A site made of both strand and helix asks two kinds of chemistry of a binder: it must satisfy the polar groups it covers, and it must fit a surface where small apolar side chains lie among charged and aromatic ones. The LPS assembly lipoprotein LptE from an unclassified Paracoccus presents such a site, and the binder considered here is a nanobody (VHH). All structures and all changes in binding are computational predictions, and none has been checked by measurement.

The target sequence, which may be one domain of the protein, is: MGPEDAAVYDLDYRISAGVVAQAITPDEVTTRYSLNGTADFALTGPGGAMITQGRVSSFTSYSTTGTTISTLAAEGDARERLALMLADQVVTRLLAAASGLPD

The starting nanobody is: EVQLVESGGGLVQPGGSLRLSCAASGFTFRDYTMAWFRQAPGKEREFVAESLDVNWTLYGASVVGRFTMSRDDSKNTVYLQMNSLRAEDTAVYYCAAARYPALGGDVDYWGQGTLVTVSS

Predicted starting complex, target first:
Amino acid sequence: MGPEDAAVYDLDYRISAGVVAQAITPDEVTTRYSLNGTADFALTGPGGAMITQGRVSSFTSYSTTGTTISTLAAEGDARERLALMLADQVVTRLLAAASGLPD
Amino acid sequence: EVQLVESGGGLVQPGGSLRLSCAASGFTFRDYTMAWFRQAPGKEREFVAESLDVNWTLYGASVVGRFTMSRDDSKNTVYLQMNSLRAEDTAVYYCAAARYPALGGDVDYWGQGTLVTVSS
């Protein structure tokens, strides 16, 4: 996000994700989580003109079968992977909007 | 000094709504993950939601779709809008702040909590 780019075009987005337990040991300890995420986005251009908007979704998972440090790393890595997958989908939608549509 | 002050708890009927607030001070708010946890009587503390910044929110499975967390970095405040409340949502709700994601990590600061009772 650069200052000049923010002054001409404005991308609004919100990422929401839910965490769901995927695997539980017989002792009722969760050993795997799924992260299910969505990103809502809207791109507006000069004068507030709507260029494109939409919603994309993706998911990833991680394991919690290690030490506290390895669990923090796994959760952080899963968040990063999910964010990158959602970002890739948003970029794809933005590029499609730019590449030959009337707007 | 760091303070997290929750408000908005109370008694509500099933299917009802409540909005919780947490006012924060004593740290650089925008650099922290803000989170909500809850603890029902006789149960372990449960993750409810966390916000890394105004654009990124994670929810526990039991509340996703019903609760909405938001943060206002200009007011150093987080909110939890709770809709479609159920008896199982009865708990003390805690505001939390952490330098890392709160799910699976250490929370740096806790509030004192606000009680939400959903009577069936």

Numbering is sequential along each chain and follows no antibody scheme. The target's strands contribute Y13 to V20, Y33, Y62 and T64 to the site, and its helices contribute T68, T71, L72, E75, R79 and A83. Every edit is made in the nanobody, and each variant is compared with its parent, the best design up to that point. The starting design cannot be placed on the target with confidence, so its contacts are unknown.

The first variant, N55G, removes an amide side chain from CDR2. The edit is predicted to weaken binding, and the variant has no reliable placement either. Glycine may make the loop more flexible, but there are no contacts against which to check this idea.

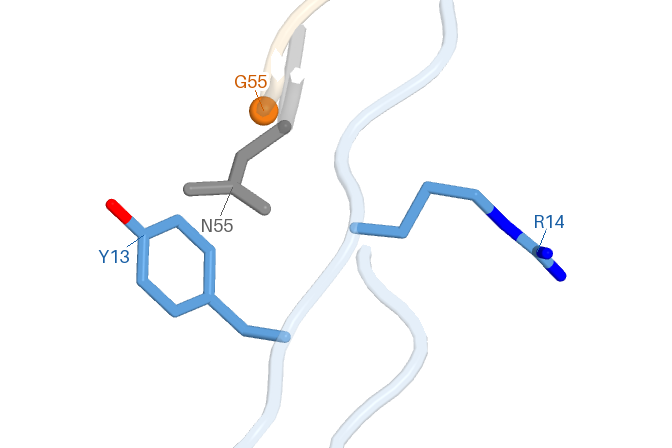
N55G is shown near target Y13 and R14, with the old side chain in gray, the new residue in orange and the target's residues in blue. Only one of the repeated predictions is pictured each time, with dashes for its possible hydrogen bonds; the description keeps to bonds found in a majority of the models.

T57L/Y59G replaces a small polar CDR2 residue with leucine and removes a nearby aromatic ring, neither of which has a known partner. Together the edits are predicted to be damaging. The binding mode remains undefined, and the loss cannot be assigned to one edit.

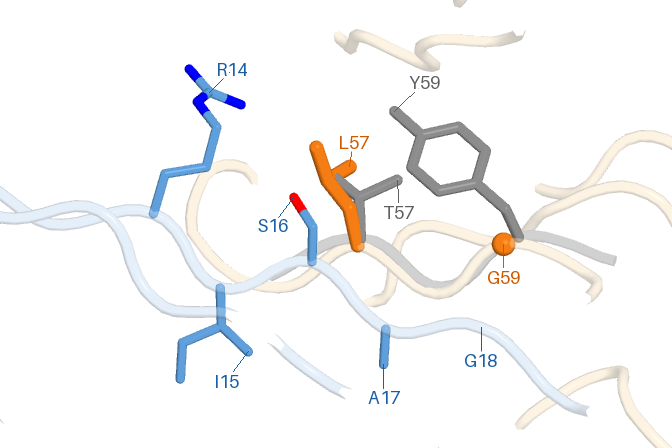
T57L/Y59G is shown beside target residues R14 to G18.

In CDR3, L103V shortens an aliphatic side chain of unknown contacts and moves its branch closer to the backbone. This is predicted to weaken binding. No dependable complex emerges, so a need for the reach of leucine is only a conjecture.

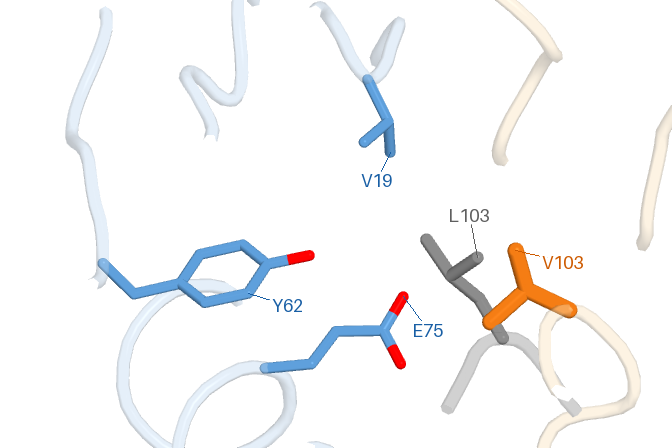
L103V is shown with target V19, Y62 and E75.

Y59W exchanges the CDR2 phenol, still without assigned contacts, for a larger indole. The exchange is predicted to be damaging. Although the geometry stays uncertain, the result suggests that aromatic character alone does not satisfy this position.

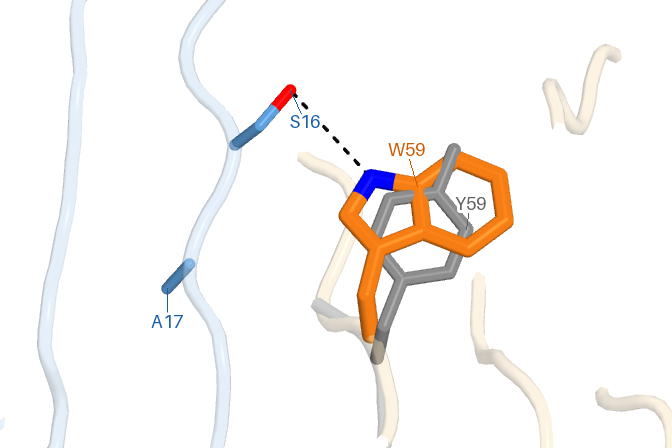
Y59W is shown next to target S16 and A17.

N55I/L58F makes one CDR2 position apolar and another aromatic, in a parent whose partners for both are unknown. The pair is predicted to weaken binding. No trustworthy structure explains why, and the starting design remains the parent.

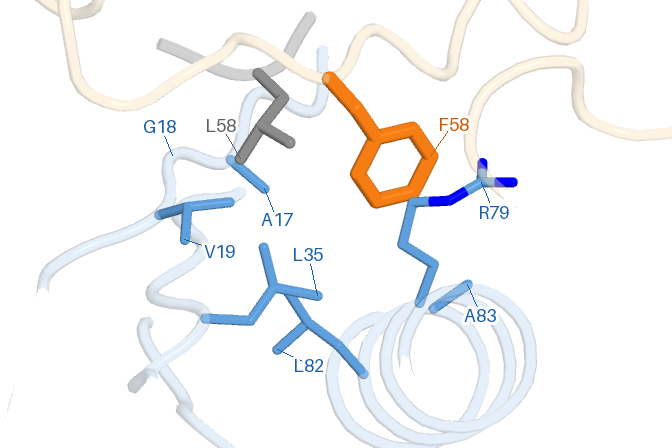
The L58F edit is shown among target residues including A17, V19 and R79.

W56M/T57L/G105L places flexible apolar side chains at two positions in CDR2 and one in CDR3, none with established contacts. The combination is predicted to be damaging, and its placement is unresolved. Adding aliphatic groups across the loops does not seem sufficient to define an interface.

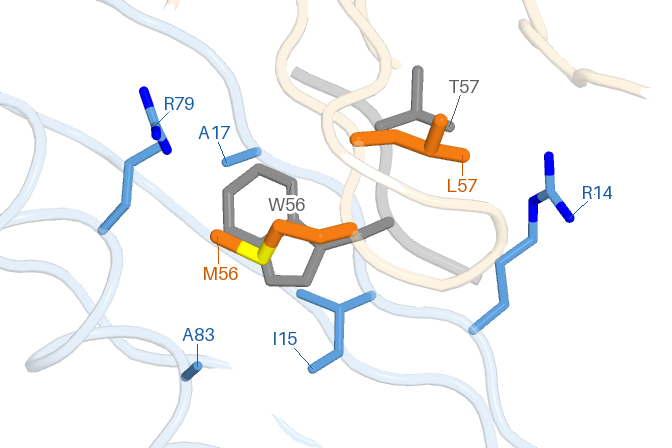
The W56M and T57L edits are shown with target R14, I15, A17, R79 and A83.

W56F reduces the CDR2 indole, which has no assigned partner, to a phenyl ring. This edit is predicted to strengthen binding, and the nanobody now takes up a well-defined position, with F56 against target I15 and R79. The smaller ring plausibly fits between a strand residue and a helix residue more easily than tryptophan does, while still offering a flat apolar face to both. In this complex, the backbone of binder T57 forms hydrogen bonds with that of target I15 and A17, and binder Y59 does the same with target A17 and V19, much as paired β-strands do. W56F is carried forward.

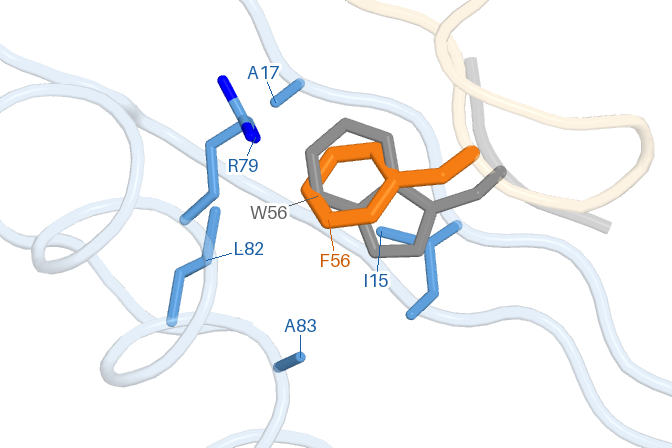
W56F is shown with target I15, A17, R79, L82 and A83.

P101A/L103G trims two CDR3 residues of the new parent, in which P101 rests on target R79 and L103 on target V19. The result is predicted to be severely damaging, and the nanobody can no longer be placed reliably. Lost apolar contact and a looser loop are both plausible causes.

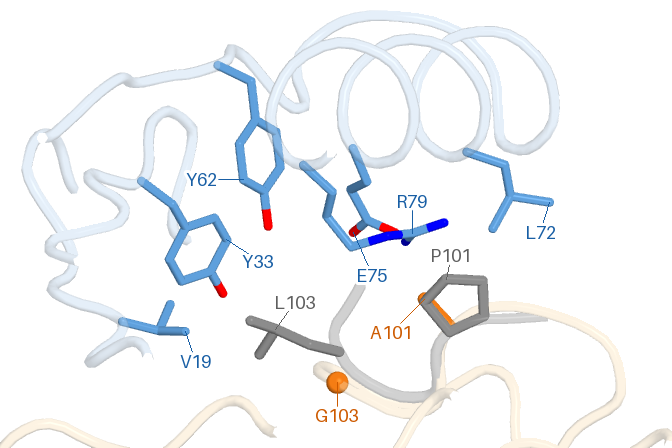
P101A/L103G is laid onto the parent's pose, near target residues including V19 and R79.

L58F/Y59V/L103W alters three residues along the target strand. Binder L58 lies against target A17 and V19, binder Y59 touches target S16 in addition to its backbone pairing, and binder L103 meets target V19. The triple edit is predicted to weaken binding greatly, leaving no credible complex. Two enlarged side chains may crowd target V19, although removal of the tyrosine could equally be responsible.

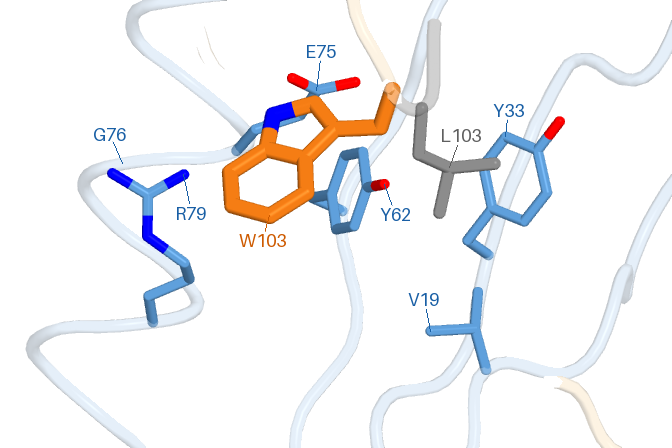
The L103W edit is laid onto the parent's pose, with target residues including V19, Y33, Y62 and R79.

Y59S keeps a hydroxyl group but removes the ring that lies on target S16. It is predicted to weaken binding, and the placement becomes uncertain. Serine could in principle make the same backbone hydrogen bonds, so the ring probably contributes packing or helps hold this segment in register.

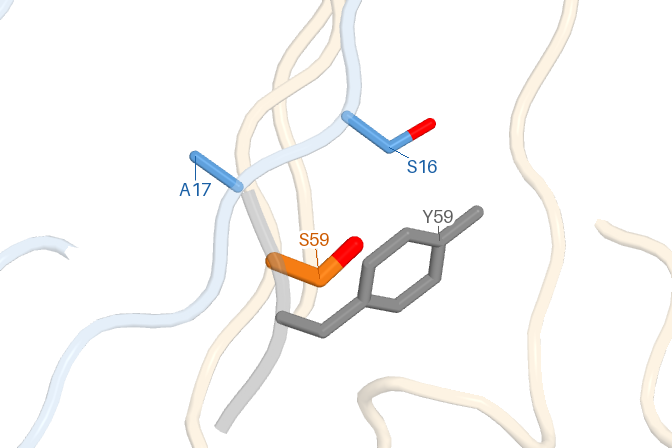
Y59S is shown beside target S16 and A17.

Y59R puts a long, positively charged side chain in place of the same tyrosine over target S16. This edit is predicted to be highly damaging, and no defined binding mode survives. Length apparently cannot replace the phenol, and since serine and tryptophan also fare poorly, the position seems to depend on the particular shape and polarity of tyrosine.

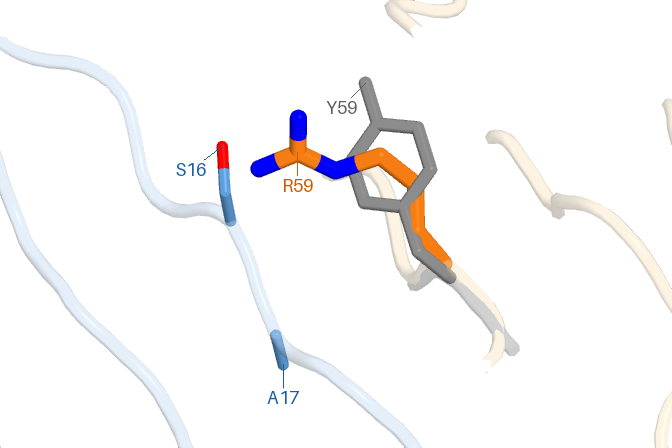
Y59R is laid onto the parent's pose next to target S16 and A17.

L103S converts the CDR3 leucine that touches target V19 into a small polar residue. It is predicted to weaken binding sharply, and the variant's contacts cannot be resolved. Taken with L103V, this suggests that the position needs an apolar side chain long enough to reach the target valine.

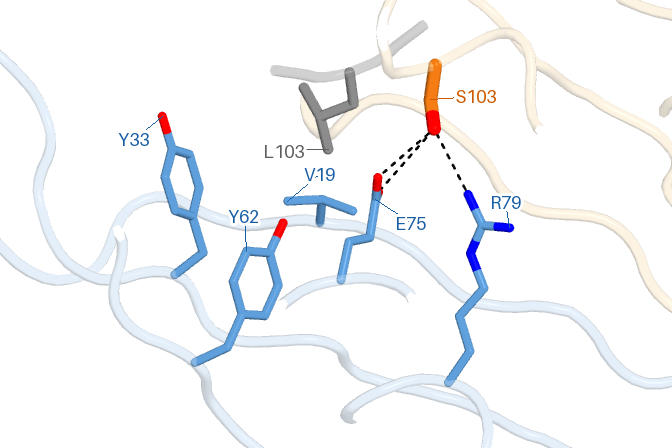
L103S is shown with target V19, Y33, Y62, E75 and R79.

L58W/Y59R enlarges the leucine that covers target A17 and V19 and again replaces the tyrosine at target S16. The pair is predicted to be very damaging, with no reliable complex. Because Y59R alone causes a large loss, the variant says little about tryptophan at position 58.

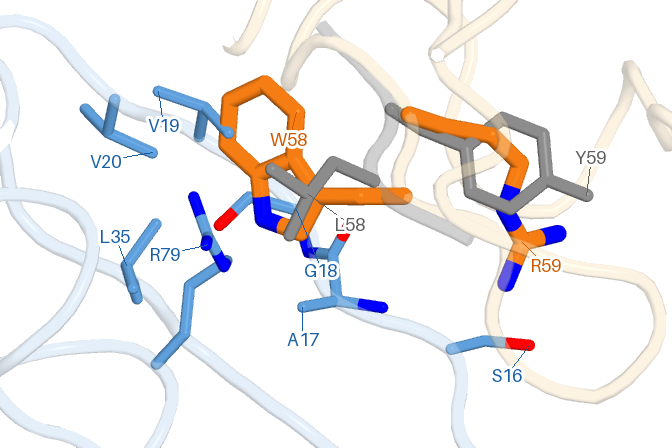
L58W/Y59R is laid onto the parent's pose, with target S16 to V20, L35 and R79.

F56A/Y59V removes two CDR2 rings, the first lying against target I15 and R79 and the second against target S16. These edits are predicted to weaken binding substantially, and the orientation of the nanobody is again undefined. Valine generally suits a strand, so the likely lesson is that backbone pairing needs support from side-chain packing, though the two edits cannot be separated.

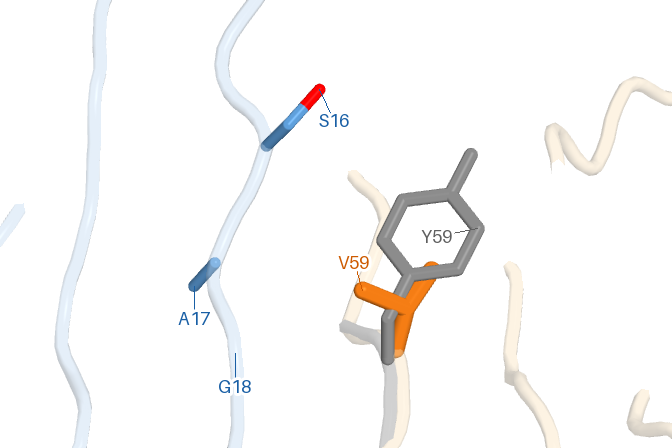
The Y59V edit is laid onto the parent's pose beside target S16, A17 and G18.

L52Q/G104H changes both loops. In the parent, L52 of CDR2 leans on target R79, while G104 of CDR3 only grazes target T71 and E75. The variant is predicted to strengthen binding greatly. Q52 retains only marginal contact with target R79, whereas H104 settles against target Y33, Y62, T71 and E75 and forms a hydrogen bond to Y62. Elsewhere, binder F47 gains contact with target V19, and binder P101 with target L72. An imidazole is both flat and polar, which should suit a patch lined by tyrosines, a threonine and a glutamate. The contacts therefore point to histidine as the main contributor, but neither edit is tested alone. Both are carried forward.

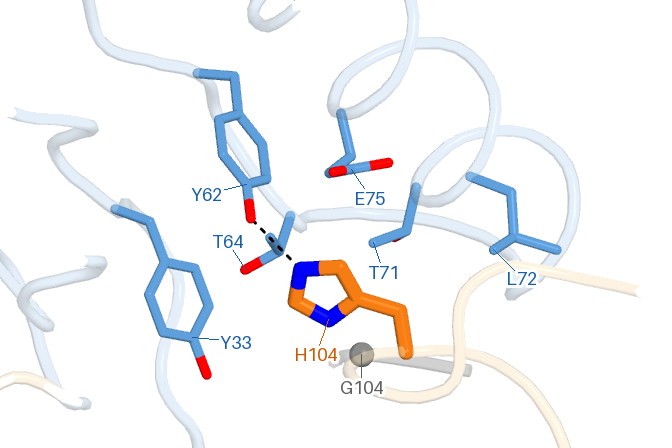
The G104H edit is shown among target Y33, Y62, T64, T71, L72 and E75.

L58M substitutes an unbranched side chain for the leucine on target A17 and V19. The edit is predicted to be tolerated, with binding essentially unchanged. M58 keeps the contact with target V19 and trades A17 for R79, while binder F47 leaves target V19 and binder E50 loses its salt bridge to target R79. Gains and losses may roughly cancel, and the parent is retained.

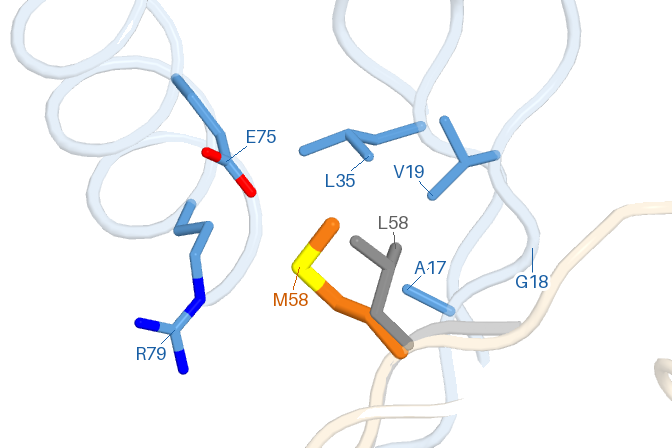
L58M is shown with target residues including A17, V19 and R79.

T57Y/L58Y/Y100M edits two neighbors in CDR2 and one residue in CDR3. In the parent, T57 engages target I15 and A17 through its backbone, L58 covers target A17 and V19, and Y100 scarcely reaches target L72. The combination is predicted to be highly advantageous. Y57 preserves the backbone pairing and adds packing against target R14, Y58 lies on target A17 and R79, and M100 makes fuller contact with target L72. Target R14 also gains hydrogen bonds from binder Y59 and from the backbone of framework M69. In exchange, binder F47 loses contact with target V19, and binder F56 with target A17 and R79.

Tyrosine rings are good partners for arginine side chains, and a flexible methionine can adapt to a leucine on a helix, so each edit has a plausible benefit, although their individual shares are unknown. All three pass into the parent.

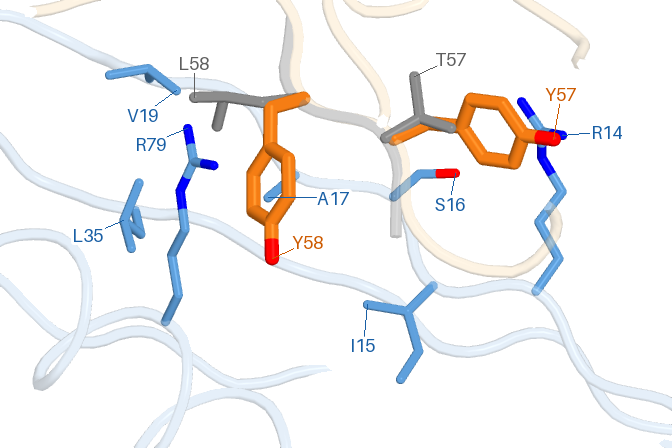
The T57Y and L58Y edits are shown with target residues including R14, I15, A17 and R79.

N55T introduces a β-branched side chain where the CDR2 asparagine touches target Y13 and pairs through its backbone with target I15. It is predicted to weaken binding. T55 keeps both interactions, so the local contacts do not explain the loss. Farther away, target R79 gives up its salt bridge with binder E50 for one with binder D53, and gains packing and a hydrogen bond from binder Q52. Binder E50 is no longer close to the like charge of target E75, and binder A61 loses its packing on target V20. A shift of the wider interface may be responsible, and the edit is not kept.

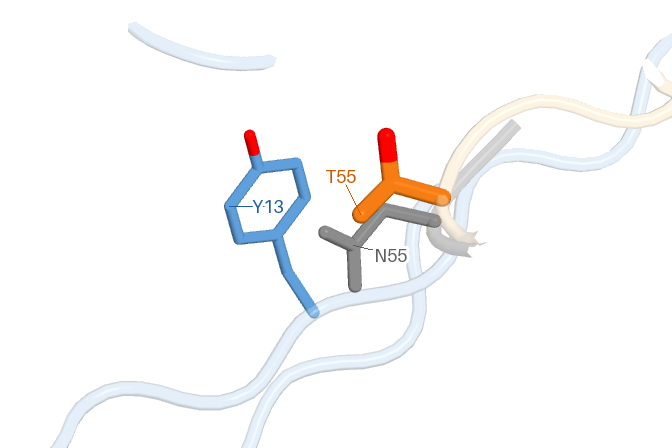
N55T is shown next to target Y13.

The best design overall is thus L52Q/W56F/T57Y/L58Y/Y100M/G104H, which has a confidently modelled interface and is predicted to bind far more strongly than the starting nanobody.

Its sequence is: EVQLVESGGGLVQPGGSLRLSCAASGFTFRDYTMAWFRQAPGKEREFVAESQDVNFYYYGASVVGRFTMSRDDSKNTVYLQMNSLRAEDTAVYYCAAARMPALHGDVDYWGQGTLVTVSS

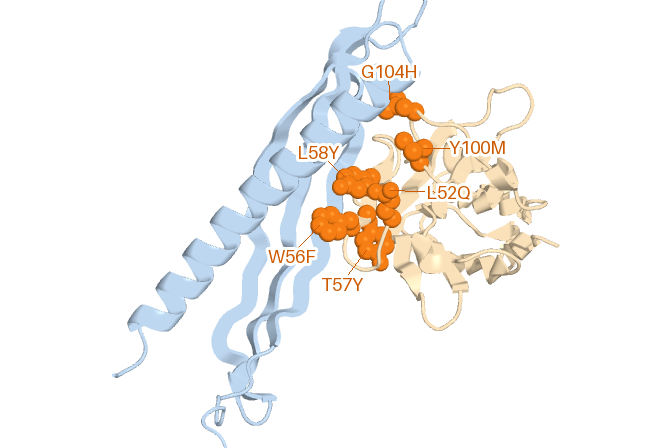
The whole final complex is shown with the target in pale blue, the binder in pale orange and the side chains that differ from the start as orange spheres.

Against this target, the predictions favor a binder that pairs its backbone with the strand running through target I15, A17 and V19, using binder positions 55, 57, 59 and 61. Aromatic side chains accompany that pairing: a phenyl ring at 56 on target I15, tyrosines at 57 and 58 against target R14 and R79, and a tyrosine at 59 that forms a hydrogen bond with target R14. Asparagine is preferred at 55, beside target Y13, while position 58 is more permissive and also accommodates leucine or methionine. Framework A61 and V64 add small apolar contacts with target V20 and G18, and binder E50 forms a salt bridge with target R79 despite lying near target E75. In CDR3, the favored design has methionine at 100 for target L72, leucine at 103 for target V19, and a polar ring, histidine, at 104 for the patch around target Y33 and Y62.

The predictions disfavor tryptophan at 56, glycine or threonine at 55, a shorter or polar residue at 103, and every tested replacement of the tyrosine at 59. The preferences at these positions are supported by single edits, whereas the new residues at 52, 57, 58, 100 and 104 are favored only in the combinations in which they appear.